# Tuning an antibody against a Helicobacter CheX-like protein

The target is a chemotaxis phosphatase CheX-like domain-containing protein from an unclassified Helicobacter.

Target sequence: MEILQKALLCAIKDTLNVSMIEDKIPLKRAFVSKIRLDSRTFYIATNKALLLKFALDFLNEENPSNDTLIDISKEMANIAIGKAKVLYEESGIVLKLGIPEFIGNKIINNYNKCIGYKSQNMRCSIYEI

Starting antibody Fv, with heavy (HC) and light (LC) chains each numbered sequentially: VH: QVQLKESGPGLVAPSQSLSITCTVSGFSLNSPVINWVRQPPGKGLEWLGMIYANGNTSYNSALKSRLSISKDNSKSQVFLKMNSLHTDDTARYYCARRKSWGLAYWGQGTTLTVSS VL: DIQMTQSPASLSASVGETVTITCRASGNIEKRLAWYQQKQGKSPQLLVYYASKLKDGVPSRFSGSGSGTQYSLKINSLQPEDFGSYYCQHSSFFGATFGGGTKLEIK

In silico complex, binder last:
Amino acid sequence: MEILQKALLCAIKDTLNVSMIEDKIPLKRAFVSKIRLDSRTFYIATNKALLLKFALDFLNEENPSNDTLIDISKEMANIAIGKAKVLYEESGIVLKLGIPEFIGNKIINNYNKCIGYKSQNMRCSIYEI
Amino acid sequence: QVQLKESGPGLVAPSQSLSITCTVSGFSLNSPVINWVRQPPGKGLEWLGMIYANGNTSYNSALKSRLSISKDNSKSQVFLKMNSLHTDDTARYYCARRKSWGLAYWGQGTTLTVSS
Amino acid sequence: DIQMTQSPASLSASVGETVTITCRASGNIEKRLAWYQQKQGKSPQLLVYYASKLKDGVPSRFSGSGSGTQYSLKINSLQPEDFGSYYCQHSSFFGATFGGGTKLEIK
């Protein structure tokens, strides 16, 4: 079971009025933030449409700067890892978390696992490297 | 002209329930996140919870079992309810609207006294 | 949950001095930290968000800085209207936590 998938979908559902469904089509260019969970590395990719929805609905910003979009991308990664940490600690497992790092607006071609989600034109994906 | 105004009962007995209303104007509740914050006399600020545009809520974990936040978008009102009141719940209660990563708009607050 | 430790709890300074108030987070909060000023009998007012961004209309003598777990609010050339209480706040998509506050008294 992918705890990060559940955490990301819950964050989107809880903070936005958006229900995401699985998307088999690879996400193209997106804002990508990297996080580390002990020795494992994950990329959280979110497209601009989804970031703009967060900016409007949560931050009340209709015309967010690029820096704001980057910050939302990093917070999405941080939320996913934070929920995973809580679940593992309830099981007695302590995880070392890395600081989220924005690594660019790009396409991800080299990864071990990927799962994607969409609602209309809003899309996100989780990659394990 | 973003404005928020809290109204509540003023004085409530212990073990009873609190209901405070935040009435907003100058914006629609369809979009912004509204937060509740309290401040006991002579003490600091304590975040209580928030209600998202979609009506979902998040609460201070220490108080979650006693709190309920709801809203009525057509009446421009957000409601804070708290059960099983204690004298320690005596405080000034504020509603506030998020802008960016801060609470940019605050009501004047309303005082609740919990006393026998 | 993130805990915020704010220091000092109280501070006295003269007009024209520079003061610094600090907040330490119990974990990395990625600059999602705001600073508020609260004058006696008034609602809090936002000064700084995202650690270092000044809200419109706030005097430039206020500045925020920090990253990771350590954050500061600096007030240069203290003015009489700056006395009151100051609070830091971490926020995220799921919640918020205030620091314990700093009471700033002007000598």

All structures and binding effects here are computed predictions, with no experimental test behind them.

## Step 1: HC V33I/S100D

Problem: HC V33 rests against target F58. HC S100 hydrogen-bonds to target E61 and, backbone to backbone, to L59. What does V33I/S100D do?

Solution: Predicted affinity falls sharply, and the starting design remains the current lead. No reliable complex emerges. Aspartate may repel target E61, though the larger isoleucine could also contribute.

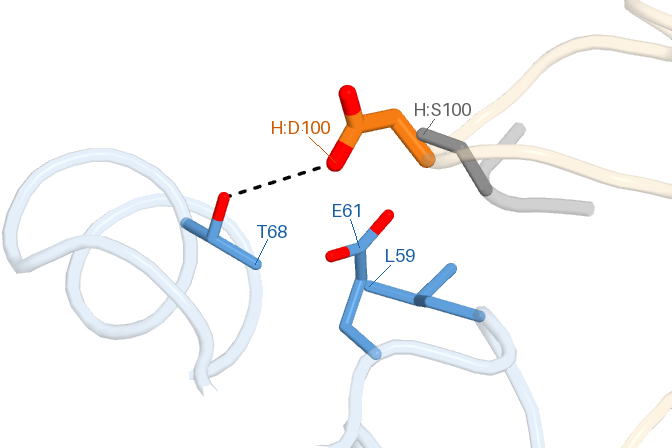
HC S100D near target L59, E61 and T68, with the old side chain gray, the new one orange and target residues blue. Only one of the repeated predictions is pictured each time, with dashes for its possible hydrogen bonds; the description keeps to bonds found in a majority of the models.

## Step 2: HC S31R/W101K

Problem: HC S31 grazes target L56, D57 and N60. HC W101 lies against target F58, L59 and D71, hydrogen-bonding to the last. How does S31R/W101K fare?

Solution: The pair is predicted to be harmful and is dropped. HC K101 forms a salt bridge with target D71, but the aromatic packing disappears. The antibody shifts, losing HC contacts with target T15, L16 and N17 and bringing LC R32 near the like-charged target K74. The salt bridge probably cannot repay the loss of the ring.

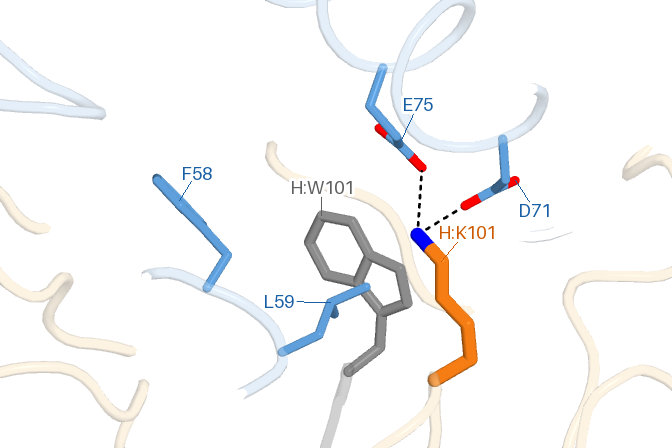
HC W101K with target F58, L59, D71 and E75.

## Step 3: LC R32Y/S92G

Problem: LC R32 makes salt bridges with target D71 and E75, while LC S92 skims target F58 and E75. What follows from R32Y/S92G?

Solution: A large drop in predicted affinity rules the pair out, and the binding geometry is uncertain. Bulky tyrosine may suit this acidic spot poorly, or glycine may loosen its loop.

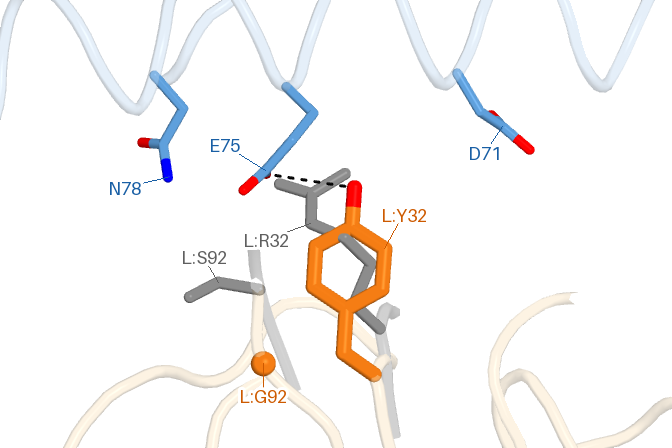
LC R32Y/S92G with target D71, E75 and N78.

## Step 4: LC Y50S/F93N

Problem: LC Y50 leans on target D71, and LC F93 nestles among target F54, F58, E75 and I79. What happens when Y50S/F93N makes both small and polar?

Solution: Predicted affinity falls steeply, so the current lead stays. The antibody cannot be placed with confidence. Asparagine is probably a poor match for a largely hydrophobic patch, but either lost ring could matter.

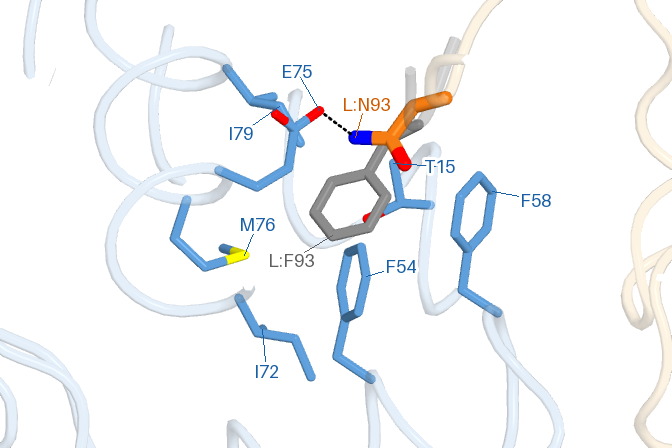
LC F93N with target residues including F54, F58, E75 and I79.

## Step 5: HC R97K and LC E30S

Problem: HC R97 brushes target N60, and LC E30 forms a salt bridge with target K74. What is the effect of HC R97K with LC E30S?

Solution: The mutations are predicted to be harmless, but offer no gain and are not kept. HC K97 still brushes target N60, while LC S30 only grazes target D71 and K74. The salt bridge appears dispensable.

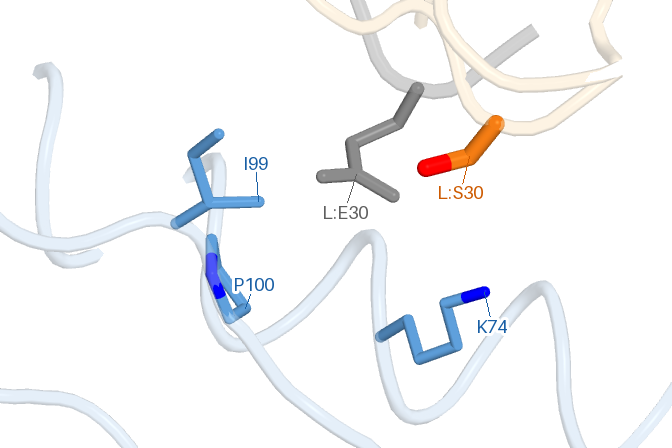
LC E30S with target K74, I99 and P100.

## Step 6: HC R98G and LC N28R

Problem: HC R98 presses against target F58, and LC N28 just reaches target I99. Where does HC R98G with LC N28R leave the design?

Solution: Predicted affinity is about level, and the current lead stands. HC G98 gives up the F58 contact and HC W101 stops packing against target D71, while LC R28 settles against target I99. Gains and losses may cancel.

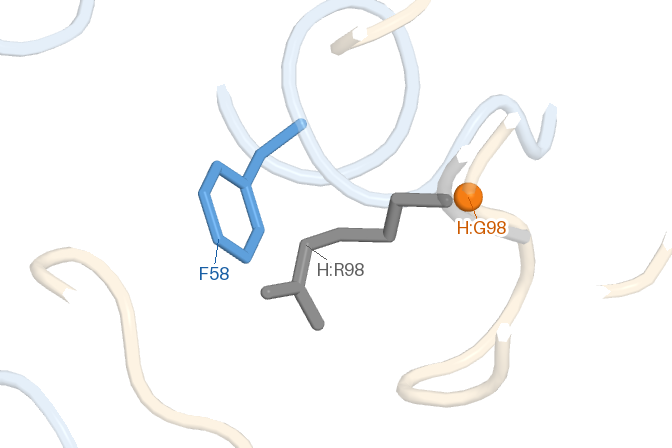
HC R98G with target F58.

## Step 7: HC M50Y/R97Y

Problem: HC M50 sits against target F58, and HC R97 lightly touches target N60. What do two tyrosines, M50Y/R97Y, change?

Solution: Predicted affinity hardly moves, and neither is retained. HC Y97 packs against target N60, which also gains a hydrogen bond from the HC R98 backbone. Reduced contact with target F58, D14 and L16 plausibly offsets this.

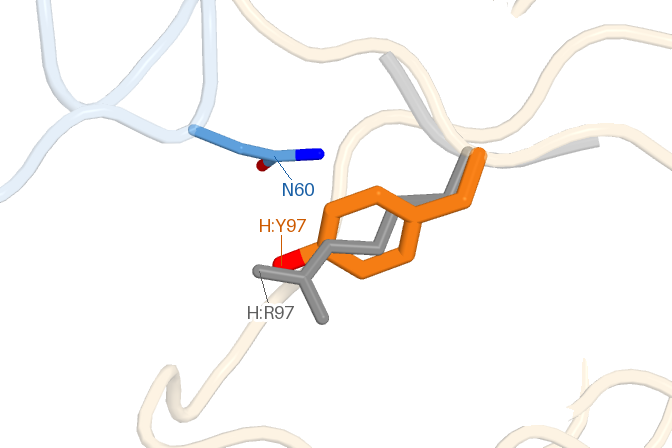
HC R97Y with target N60, the old binder overlaid on the new pose.

## Step 8: HC S100Y and LC F94R

Problem: HC S100 hydrogen-bonds to target L59 and E61, while LC F94 contacts target A11, I79 and K83. How does HC S100Y with LC F94R compare?

Solution: The pair is predicted to be neutral and is set aside. HC Y100 keeps the backbone bond to L59 and rests against E61. LC R94 makes only glancing contacts, and HC R97 gains a hydrogen bond to target N60. Apparently neither the serine side chain nor this phenylalanine is essential.

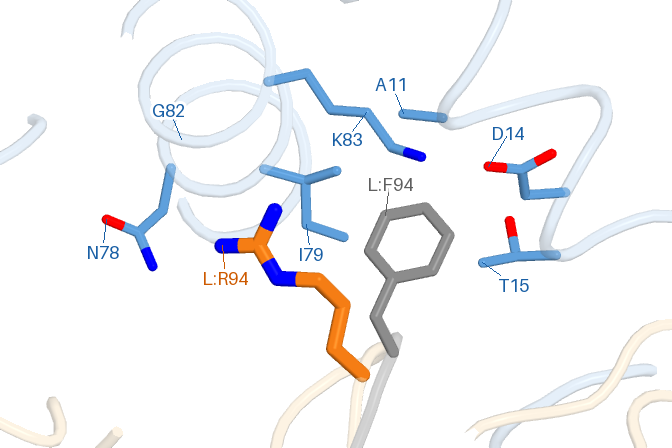
LC F94R with target residues including A11, N78, I79 and K83.

## Step 9: HC S31T/W101F

Problem: HC S31 skims target L56, D57 and N60. HC W101 covers target F58, L59 and D71, with a hydrogen bond to D71. What comes of S31T/W101F?

Solution: Predicted affinity rises, making this the current lead. HC F101 packs against L59 and D71 without the hydrogen bond, and HC T31 only grazes N60. HC R98 gains a bond to the target F58 backbone, HC K99 meets target E61, and HC N54 trades its bond to the target D14 backbone for one to T15. The smaller ring may let the loops settle better, although its effect is not isolated.

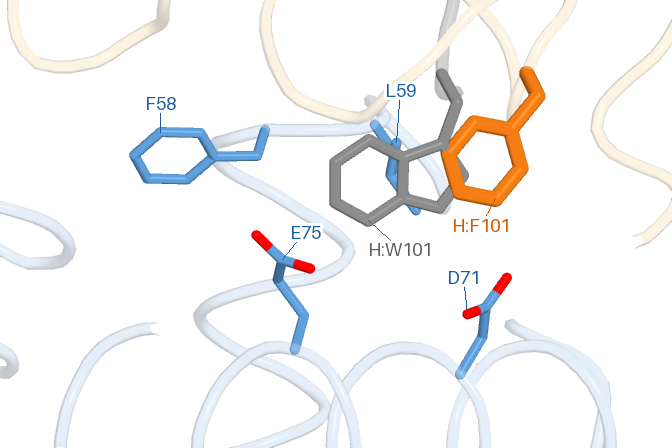
HC W101F with target F58, L59, D71 and E75.

## Step 10: HC P32V/R97Y

Problem: HC P32 and R97 both make slight contact with target N60. How does the current lead respond to P32V/R97Y?

Solution: The pair is predicted to be very harmful and is discarded. HC Y97 again packs against N60 and HC S100 bonds to target E61, but packing contacts with target L59, E61 and T68 are lost. Because R97Y is tolerated in step 7, suspicion falls on valine reshaping its loop, though the backgrounds differ.

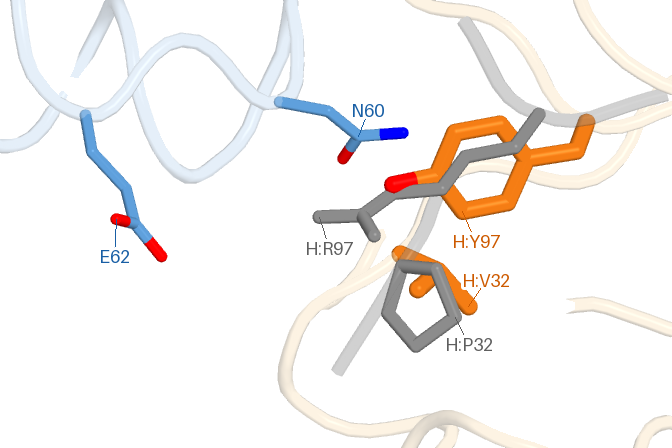
HC P32V/R97Y with target N60 and E62.

## Step 11: HC P32K and LC F93K

Problem: HC P32 brushes target N60, and LC F93 now lies among target F54, L59, D71, I72 and E75. What does HC P32K with LC F93K bring?

Solution: Predicted affinity plunges, and the current lead holds. There is no trustworthy complex to inspect. Burying lysine among hydrophobic residues is probably costly despite the nearby acids, and the HC mutation may add to the damage.

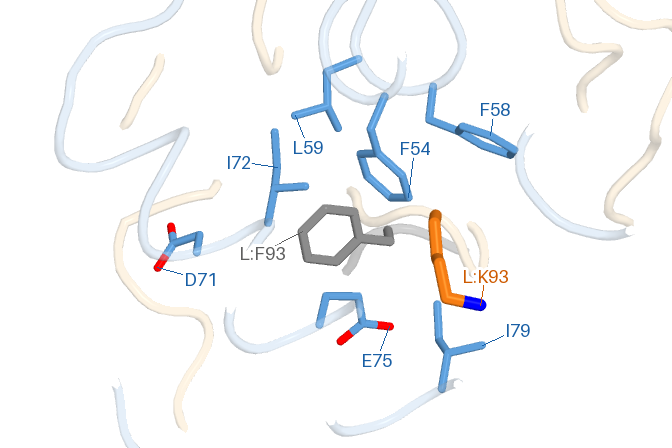
LC F93K with target residues including F54, L59, D71, I72 and E75.

## Step 12: HC N30K/F101D

Problem: HC N30 has no consistent target contact, whereas HC F101 rests on target L59 and D71. What results from N30K/F101D?

Solution: Predicted affinity falls heavily, so both are rejected. Neither new residue holds a target contact, and hydrogen bonds to target T15, F58 and N60 vanish. Aspartate probably both removes nonpolar packing and repels D71.

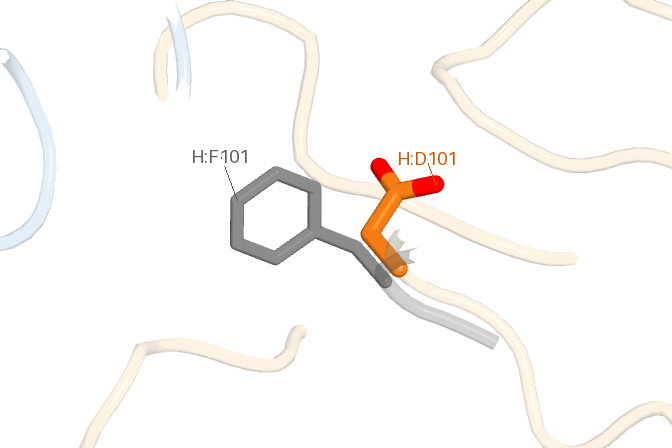
HC F101D, the old binder overlaid on the new pose, with no target residue near enough to draw.

## Step 13: LC L33V/A96G

Problem: Neither LC L33 nor LC A96 steadily touches the target. What does trimming them with L33V/A96G do?

Solution: The pair is predicted to be helpful and joins the current lead. Both positions still lack steady target contacts. HC R97 gains a hydrogen bond to target N60, while packing against target E61 and T68 is lost. These contacts do not clearly explain the gain, which may come from subtle loop repositioning.

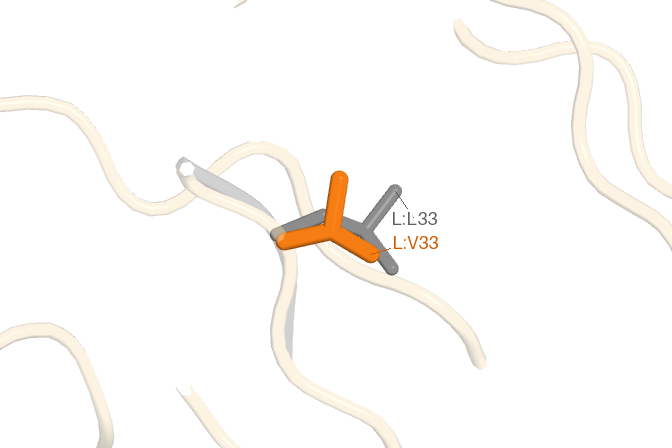
LC L33V, with no target residue near enough to draw.

## Step 14: HC P32G and LC R32H

Problem: HC P32 grazes target N60, and LC R32 forms a salt bridge with target D71. How does HC P32G with LC R32H perform?

Solution: Predicted affinity rises, and both are kept. LC H32 hydrogen-bonds to D71, so a compact polar partner seems sufficient there. HC G32 still grazes N60, while neighboring HC V33 loses its contacts with that residue. Glycine may relax the loop, but the contacts offer no clear explanation.

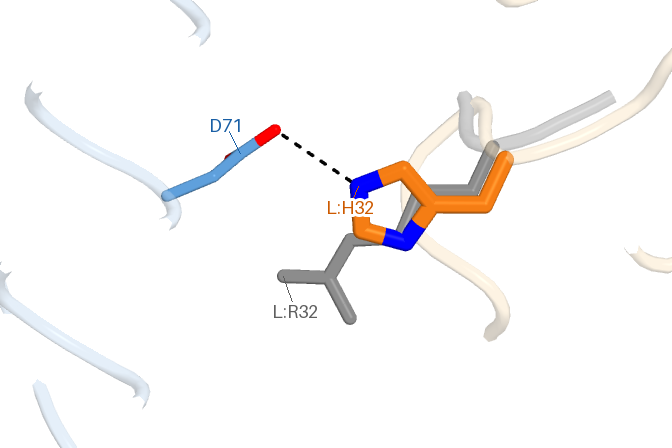
LC R32H with target D71.

## What the predictions favor

The best design comes from step 14 and carries HC S31T/P32G/W101F and LC R32H/L33V/A96G. Its predicted affinity is far above that of the start, and its interface is modeled with confidence.

Final sequence: VH: QVQLKESGPGLVAPSQSLSITCTVSGFSLNTGVINWVRQPPGKGLEWLGMIYANGNTSYNSALKSRLSISKDNSKSQVFLKMNSLHTDDTARYYCARRKSFGLAYWGQGTTLTVSS VL: DIQMTQSPASLSASVGETVTITCRASGNIEKHVAWYQQKQGKSPQLLVYYASKLKDGVPSRFSGSGSGTQYSLKINSLQPEDFGSYYCQHSSFFGGTFGGGTKLEIK

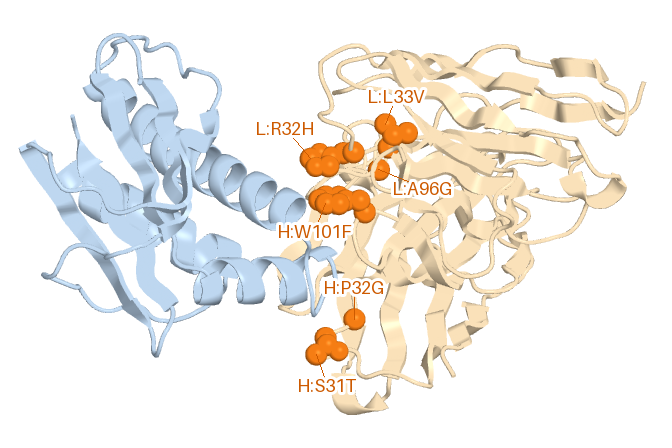
The final complex, with the target pale blue, the binder pale orange and side chains that differ from the start as orange spheres.

The predictions favor aromatic cover for the target's hydrophobic helical surface. LC F93 meets target F54, L59 and I72, and HC F101 meets L59, while HC V33, HC Y52 and LC F94 surround target F58. Of these, LC F94 appears replaceable.

Around that core, they favor hydrogen bonds. LC H32 and Y50 engage target D71, HC R97 reaches target N60, and HC N54, N56, R98 and S100 bond to the target backbone. Salt bridges seem less important. Smaller residues at LC 33 and 96, and glycine at HC 32, accompany predicted gains with little or no direct contact.

The predictions disfavor charge at HC 101, asparagine or lysine at LC 93, aspartate at HC 100, tyrosine at LC 32, and valine or lysine at HC 32. Every mutation is tested with a partner, so each single-position preference remains an inference.